Q: The target is a helix-turn-helix transcriptional regulator from Lactobacillales: MYKYLTEVNFEKNSLEYKNILVKLGKNIKHHRIEQDYSLTDVSVMTDISTSYLSKLENGKAPKPSVYTFLKICIAIKMEPRLLFNKVNLFLL

The starting antibody Fv, numbered sequentially along its heavy (HC) and light (LC) chains, is: VH: QVQLQQSGTELVMPGASVKMSCKASGYNIIYDLMHWVKQRPGQGLEWIGSIFAFLGTTSHNEKFKGKATLTVDESSSTAYMQLSSLTSEDSAVYFCSRAAGKGRIAAYWGQGTSVTVSS VL: DIVLTQSPAILSVSPGERVSFSCRASQNIGKNLHWYQQRTNESPRLIIKYVSQLVSGIPSRFSGSGSGTDFTLSINSVESEDIADYYCQQTRSRPLTFGGGTKLELK

Structure prediction before any mutation:
């Protein structure tokens, strides 16, 4: 019997949570640049400010919603699962 | 191949409206941002606004808010811009342009629609 | 609005000469600066994106440099087909804005 024991602190200000948001933001930024979209392009597509988009890409956006991520994925042609690329919550 | 074919020259009266078209081929028009740009003789290029039909979002240069209305008809693969309350300052060439293509794809521009507002 | 100032208004050069086009932004735009070429009676054509990234199909004699507020487009050996108006554009913030343009002429 394998034990899957991952004790990760997901309080919104924890280092673990912040590190995950940074990884999600990096995945979005990488895909956006790969598809040749500027922040302004995404802003006009999604009606999200360039300031908020920049914070989100740097893992600094407060409480980003699934809706916000999905709008961005649609705009930059990103499969939503790639948002979590190289994000491991339960590493043993 | 990507092409943007714009409607023909318009000669219109002051106070009227004009609706010009930009037919897209070689890609699906709703998945990419479409820009509209104004060029007056002897003057540079001026961004009017943009439309992203997939999400139904539009963005305008504040100068053109209320002047320009942007729409897309997916079934005909055609973007439209309507200009209202025309004045001589609206006499220009108007371009549609596919913004920020995938990867290294160059931006595609229509050939332009010339609008002349006669007094 | 972010104002882009292009100088000079007109560049006159002989074939084979190196030429540089200046674009200055009224505030820091990072590398969100792009260059367009427009020949007489033609639509604008994107030649460089993000300051220095040459667009596919554009001759290697074109190059770009700069960051922040000062940007340069260069042609290292001007050819007759390069006679056109050149515009810079910023995509840092709305409204998207263009420079006033620089006309390239042959002597």
């Amino acid at each position: 019997m394998y034990k899957y024991l991952t004790e990760v602190n997901f309080e919104k200000n924890s280092l673990e949570y912040k590190n995950i948001l940074v990884k999600l933001g990096k995945n979005i930024k990488h895909h956006r640049i790969e598809q040749d979209y500027s922040l302004t392009d995404v802003s006009v597509m999604t009606d999200i400010s360039t300031s908020y988009l920049s914070k989100l890409e740097n893992g600094k956006a407060p409480k980003p919603s699934v809706y916000t991520f999905l709008k961005i994925c649609i705009a930059i042609k990103m499969e939503p699962r790639l948002l979590f690329n190289k994000v491991n919550l339960f590493l043993l | 191949q990507v092409q943007l074919q714009q409607s023909g020259t318009e000669l219109v009266m002051p106070g009227a409206s004009v609706k010009m078209s930009c037919k897209a081929s070689g890609y699906n028009i709703i998945y990419d941002l479409m820009h509209w740009v104004k060029q007056r003789p002897g003057q540079g290029l001026e961004w009017i606004g943009s439309i992203f039909a997939f999400l139904g979002t539009t963005s305008h240069n504040e100068k053109f808010k209320g002047k320009a209305t942007l729409t897309v008809d997916e079934s005909s693969s055609t973007a439209y811009m309507q200009l209202s309350s025309l004045t001589s300052e609206d006499s220009a060439v108007y371009f549609c342009s596919r913004a920020a293509g995938k990867g290294r794809i160059a931006a595609y521009w229509g050939q332009g629609t010339s609008v002349t507002v006669s007094s | 609005d972010i104002v882009l100032t292009q100088s000079p208004a007109i560049l006159s050069v002989s074939p084979g000469e190196r030429v540089s086009f200046s674009c200055r932004a009224s505030q820091n735009i990072g590398k969100n600066l792009h260059w367009y070429q427009q020949r007489t009676n033609e639509s604008p054509r994107l030649i460089i994106k993000y300051v220095s990234q040459l667009v596919s199909g554009i001759p290697s004699r074109f190059s770009g440099s700069g960051s922040g507020t000062d940007f340069t487009l260069s042609i290292n050996s001007v050819e007759s087909e390069d006679i056109a108006d050149y515009y810079c554009q910023q995509t840092r913030s709305r409204p998207l804005t263009f420079g006033g343009g620089t006309k390239l002429e042959l002597k």

A: All structures and binding outcomes here are computed predictions, not measurements.

Q: Would the HC F54V variant bind the target better or worse than the starting design?

A: Better, by prediction, and it becomes the working design. HC Phe54 rests against target Ile74, and valine keeps that contact. A smaller hydrophobic side chain may fit there more comfortably, though the contacts alone don't explain the gain.

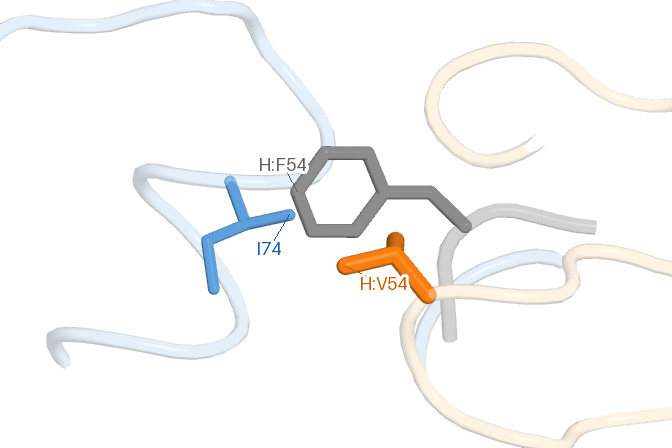
HC F54V beside target Ile74, with the old side chain gray, the new one orange and target residues blue. Throughout, dashed lines are the polar contacts of just the one model drawn; only those that persist from model to model count as bonds in the text.

Q: Is binding impaired by HC Y31E with HC G103N?

A: No, predicted binding is preserved, and the working design stays. HC Glu31 loses the tyrosine's backbone hydrogen bond to target Lys77, and HC Asp32 loses its salt bridge to that lysine. HC Asn103 only grazes target Asp36 and Asp41. New hydrogen bonds from HC Ser59 to target Asp47 and the Val44 backbone may compensate.

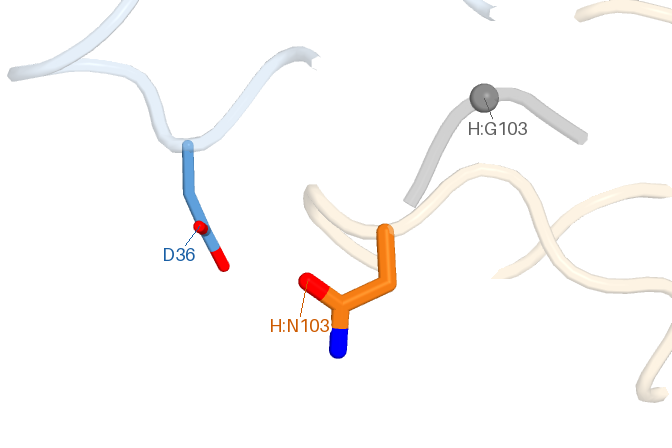
HC G103N near target Asp36, with the old binder laid onto the new pose.

Q: Is HC G101E favourable or unfavourable for binding?

A: Neither; it looks neutral in the model and is not kept. HC Gly101 only brushes target Gln35 and Asp36, and glutamate finds no lasting partner, so little is lost or gained.

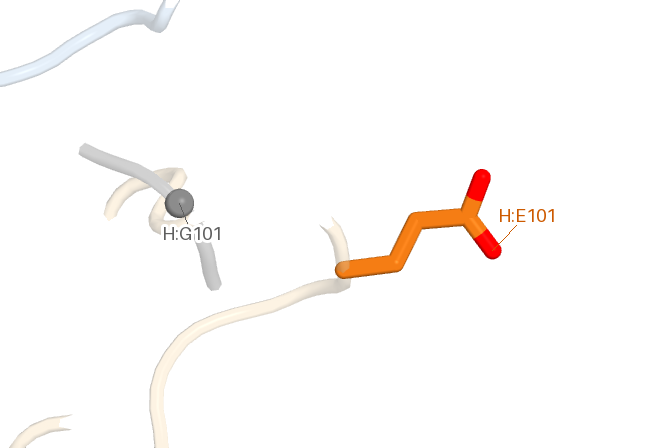
HC G101E, with the old binder laid onto the new pose and no target residue close enough to draw.

Q: How would HC L55E with HC R104F change engagement with the target?

A: The pair weakens predicted engagement. HC Leu55 lies against target Thr46, Lys71 and Ile74, while HC Arg104 has no stable contact. The variant cannot be placed reliably. A charge on that largely nonpolar patch is a plausible cause, but neither change is tested alone.

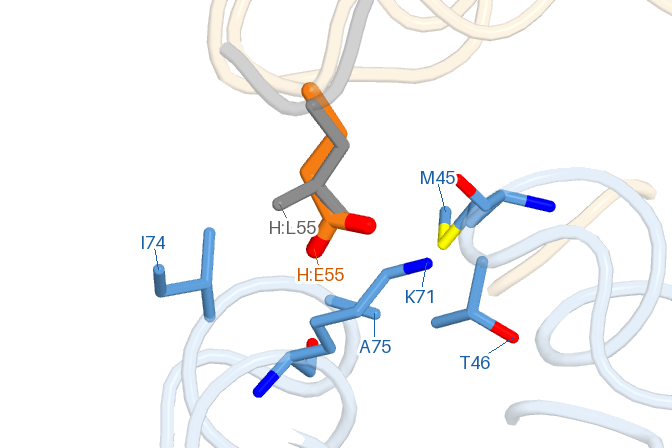
HC L55E among target Met45, Thr46, Lys71, Ile74 and Ala75.

Q: Would HC F52P bind better or worse than the working design?

A: Far worse, the prediction says. HC Phe52 nestles against target Met45, Ile74 and Ala75, and with proline the binding arrangement becomes uncertain. Proline probably leaves this hydrophobic patch uncovered and may also distort CDR-H2.

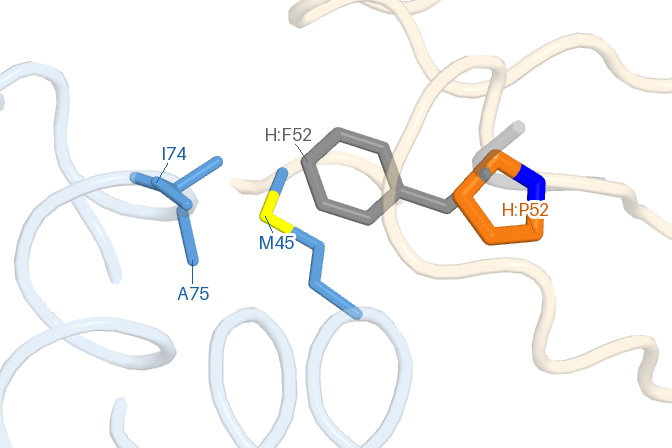
HC F52P laid onto the earlier pose, with target Met45, Ile74 and Ala75.

Q: Do HC L55I and HC G101N impair binding?

A: No, it is expected to hold, and the working design stands. HC Ile55 meets target Thr46, Lys71 and Ile74 as leucine does, which suggests that a similar hydrophobic shape suffices. HC Asn101 makes no lasting contact. Elsewhere, the bonds to target Lys77 disappear while HC Ser59 gains hydrogen bonds.

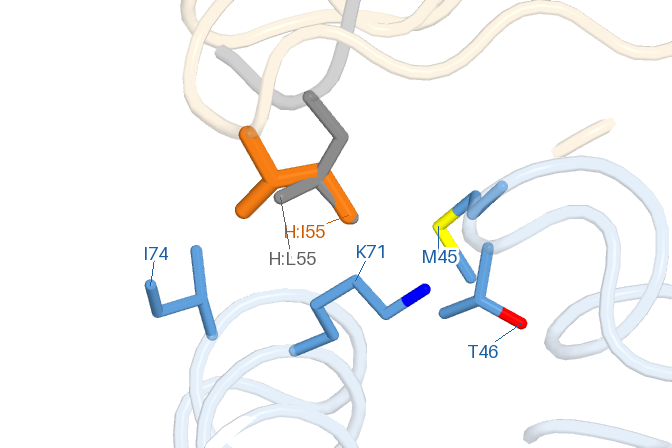
HC L55I with target Met45, Thr46, Lys71 and Ile74.

Q: State whether HC L55E with HC T57Y is favourable or unfavourable.

A: Strongly unfavourable in the prediction, with no dependable pose. In the working design, HC Thr57 touches target Met45 and hydrogen-bonds to its backbone. A bulky tyrosine may disrupt that close fit while glutamate removes the hydrophobic contact of HC Leu55, but their shares can't be separated.

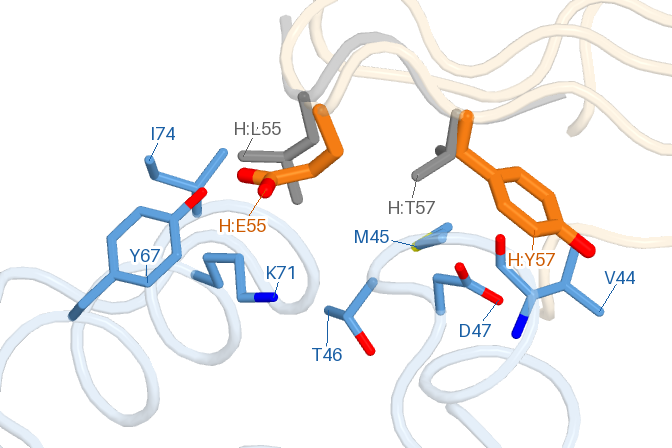
HC L55E and T57Y laid onto the earlier pose, with target Val44, Met45, Thr46, Lys71 and Ile74.

Q: What would HC L33V, F52L and G103Q, plus LC Y50L, do to engagement?

A: They weaken modelled engagement, and the pose shifts. HC Val33 loses leucine's hold on target Val44 and Met45, and HC Leu52 keeps only target Met45. HC Gln103 skims target Gln35, Asp36 and Tyr37, while LC Leu50 loses a faint contact with Asp36. Shrinking two central hydrophobic side chains may leave the interface underfilled.

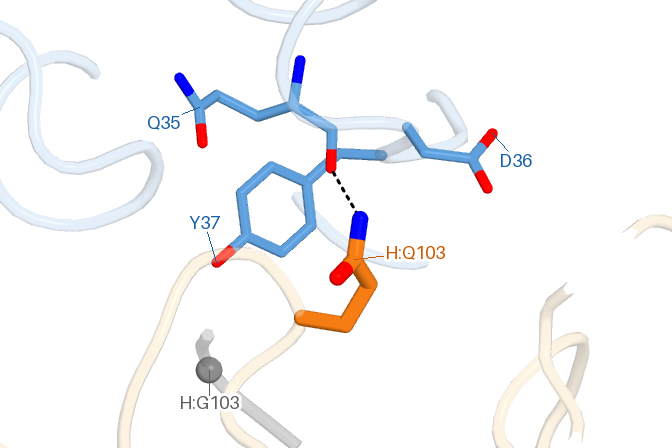
HC G103Q near target Gln35, Asp36 and Tyr37, with the old binder laid onto the new pose.

Q: Would the HC L33K variant bind better or worse?

A: It is predicted to bind far worse. HC Leu33 covers target Val44 and Met45, and with lysine no reliable pose emerges. Those nonpolar side chains offer a charge no partner, so burying one there is probably costly.

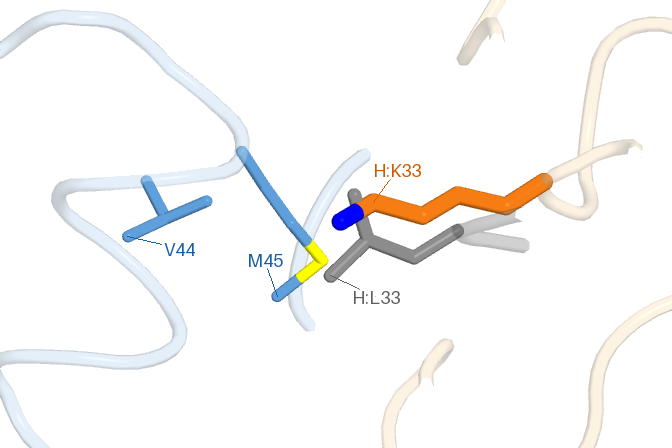
HC L33K beside target Val44 and Met45.

Q: Is binding impaired by HC R104T with LC R94L?

A: Not at all; predicted binding is enhanced, and both join the working design. LC Arg94 only grazes target Val44, whereas leucine settles against both Thr40 and Val44, plausibly suiting their methyl groups. HC Thr104 lightly touches target Asp41, and HC Gly103 gains a backbone-to-backbone hydrogen bond with target Gln35. The credit belongs to the pair.

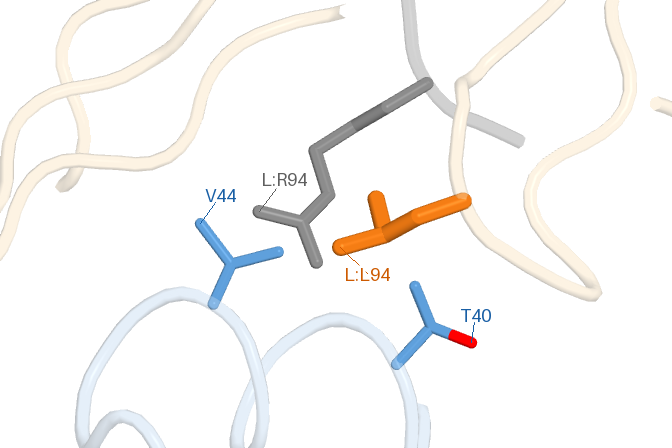
LC R94L with target Thr40 and Val44.

Q: Is HC S50R favourable or unfavourable?

A: Unfavourable, as computed. HC Ser50 scarcely reaches target Val44. Arginine presses against it, hydrogen-bonds to its backbone and forms a salt bridge with target Asp47, but the bond between HC Gly103 and target Gln35 disappears. Accommodating a large charged group may cost more than the new contacts return.

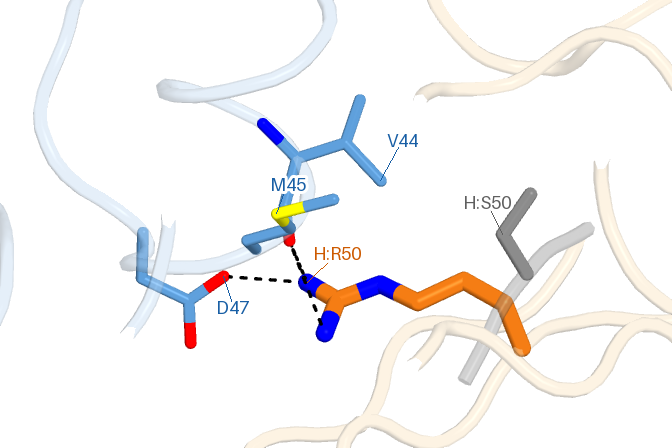
HC S50R with target Val44, Met45 and Asp47.

Q: How would HC Y31D, K102G and A107G, plus LC Q53E, affect engagement?

A: They leave predicted engagement about the same and are not adopted. HC Asp31 keeps the backbone bond to target Lys77. HC Gly102 trades lysine's packing against target Gln35 for glancing contacts with Asp36, Tyr37 and Asp41. HC Thr104 gains contact with target Val44, while HC Gly103 loses its backbone bond. The other two changed positions make no stable contact before or after.

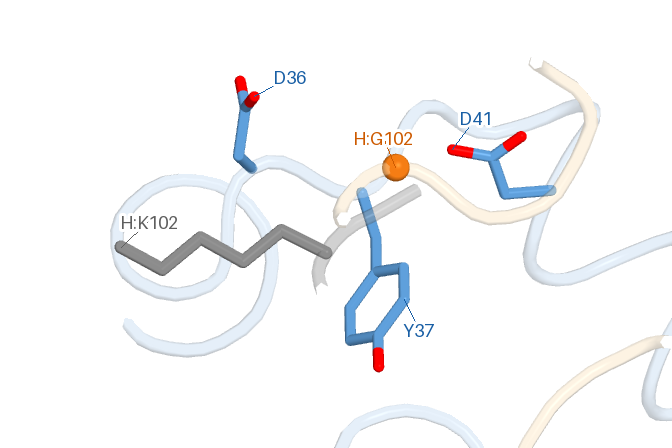
HC K102G near target Asp36, Tyr37 and Asp41, with the old binder laid onto the new pose.

Q: Would HC Y31R, L33Y and I105F, plus LC S93P, bind better or worse?

A: Far worse, according to the model. HC Arg31 loses the backbone bond to target Lys77. LC Pro93 makes no contact, and neighbouring LC Arg92 loses its backbone bond to target Thr40, perhaps because proline constrains the loop. HC Tyr33 still covers target Val44 and Met45, and HC Phe105 brushes target Asp36 and Asp41. No single change can be blamed.

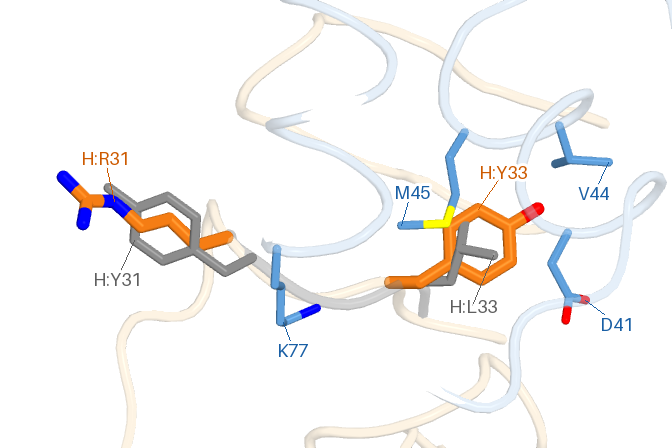
HC L33Y and Y31R with target Asp41, Val44, Met45 and Lys77.

Q: Does HC F52W with LC L96H impair binding?

A: Yes, predicted binding is impaired. HC Trp52 retains phenylalanine's partners, and LC His96 turns a faint contact with target Thr40 into a hydrogen bond. However, HC Val54 and HC Leu55 both lose target Ile74, and the latter also loses Thr46. The larger ring may push its neighbours off the patch.

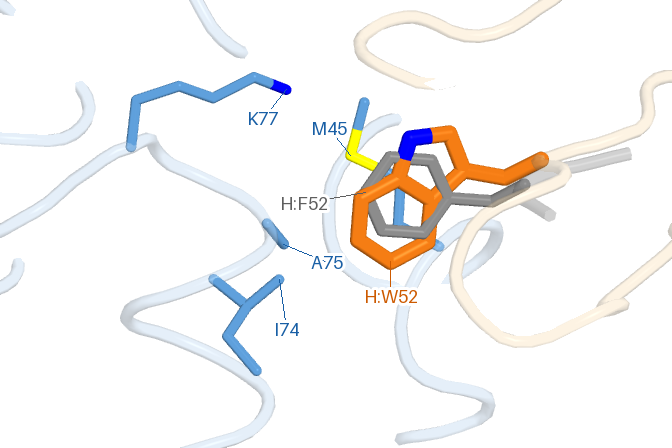
HC F52W with target Met45, Ile74, Ala75 and Lys77.

Q: State whether HC K102G with HC T104M is favourable or unfavourable.

A: Favourable in the prediction, so both carry forward. HC Met104 lies against target Asp41 and Val44, and its backbone hydrogen-bonds to Asp41, which threonine only grazes. HC Gly102 and HC Gly103 give up the contacts with target Gln35. Glycine may let CDR-H3 settle closer to the target helix, although HC K102G also appears in an earlier neutral combination.

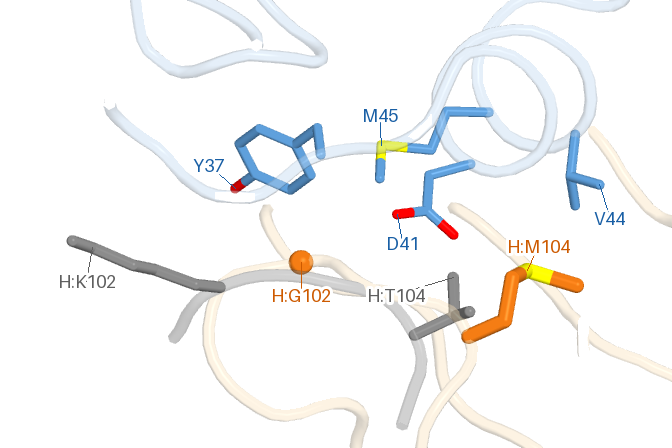
HC K102G and T104M near target Tyr37, Asp41, Val44 and Met45, with the old binder laid onto the new pose.

Q: How would HC Y31T change engagement?

A: It is expected to weaken engagement. HC Thr31 makes the same backbone hydrogen bond to target Lys77 as tyrosine, so the contacts don't explain the loss.

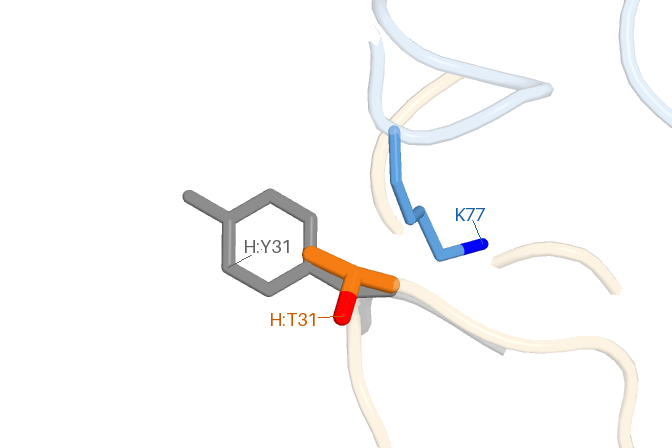
HC Y31T beside target Lys77.

Q: Would HC G103P and M104N, plus LC Y50F and L94M, bind better or worse?

A: Far worse, by prediction. HC Asn104 hydrogen-bonds to target Asp41 but loses methionine's packing and backbone bond. The others add packing: HC Pro103 against target Tyr37, Asp41 and Met45, LC Phe50 against target Asp36, and LC Met94 against target Thr40. A stiffened loop and less cover for target Val44 may outweigh those additions.

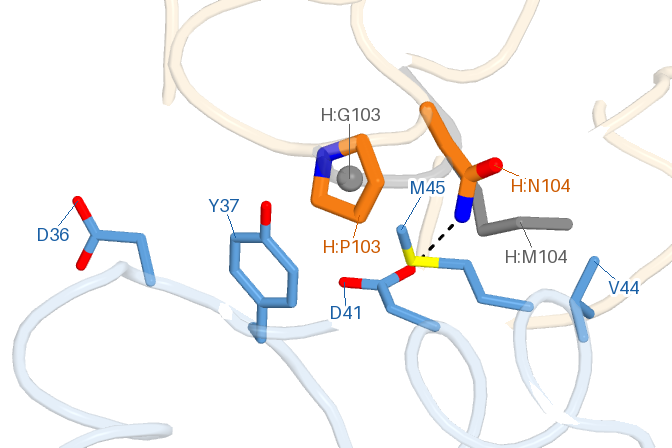
HC G103P and M104N with target Asp36, Tyr37, Asp41, Val44 and Met45.

Q: Is binding impaired by HC A99G, A100Y, G101N and M104T?

A: Not at all; modelled binding is enhanced, and all four are kept. HC Tyr100 hydrogen-bonds to target Asp36, which alanine doesn't reach. HC Asn101 keeps glycine's backbone bond to target Tyr37, rests against that residue and bonds to the Gln35 backbone. HC Thr104 retains methionine's contacts, adding a hydrogen bond to target Asp41 and packing against Thr40. HC Gly99 makes no contact, and LC Thr91 gains a backbone bond to target Thr40. HC Asn101 and HC Thr104 make little contact in earlier trials, so their roles probably depend on the surrounding loop.

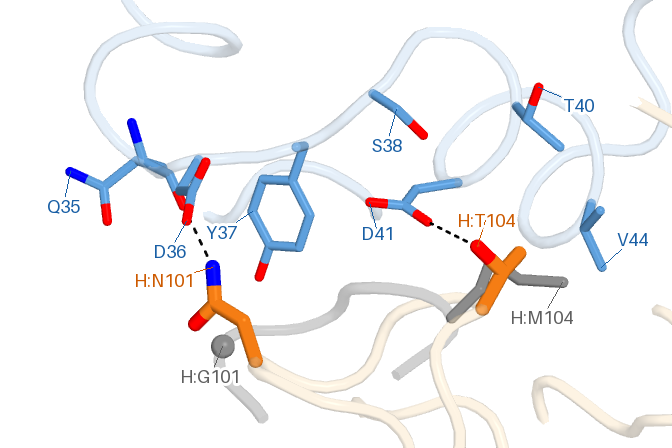
HC M104T and G101N with target Gln35, Asp36, Tyr37, Thr40, Asp41 and Val44.

Q: Which design is best overall?

A: This last one, which has a confidently modelled interface and is predicted to bind far better than the start. It carries HC F54V, A99G, A100Y, G101N, K102G and R104T, plus LC R94L.

Its sequence is: VH: QVQLQQSGTELVMPGASVKMSCKASGYNIIYDLMHWVKQRPGQGLEWIGSIFAVLGTTSHNEKFKGKATLTVDESSSTAYMQLSSLTSEDSAVYFCSRGYNGGTIAAYWGQGTSVTVSS VL: DIVLTQSPAILSVSPGERVSFSCRASQNIGKNLHWYQQRTNESPRLIIKYVSQLVSGIPSRFSGSGSGTDFTLSINSVESEDIADYYCQQTRSLPLTFGGGTKLELK

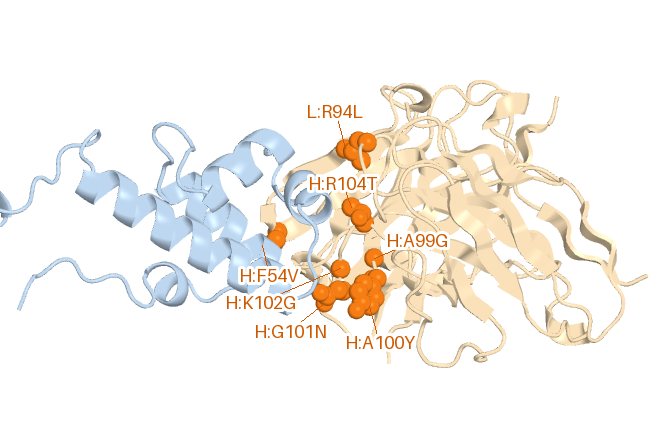
The final complex, with the target pale blue, the binder pale orange and side chains that differ from the start as orange spheres.

Q: What does this target want from a binder?

A: The predictions favour well-sized hydrophobic side chains over its helices: HC Leu33 on target Val44 and Met45, HC Phe52 on target Met45, Ile74 and Ala75, HC Val54 and HC Leu55 around target Ile74, and LC Leu94 on target Val44.

Around that patch they favour polar contacts. HC Tyr100, Asn101 and Thr104, in a glycine-rich loop, hydrogen-bond along the target from Gln35 to Asp41. HC Thr57 bonds to the target Met45 backbone, the LC Thr91 and Arg92 backbones hold target Thr40, and HC Asp32 and the HC Tyr31 backbone engage target Lys77.

They disfavour lysine at HC 33, arginine at HC 50, proline at HC 52 and threonine at HC 31. Less directly, combined changes argue against glutamate at HC 55, resizing HC Phe52, and proline at HC 103 or LC 93. Extra contacts alone do not ensure better predicted binding, especially when existing ones are displaced.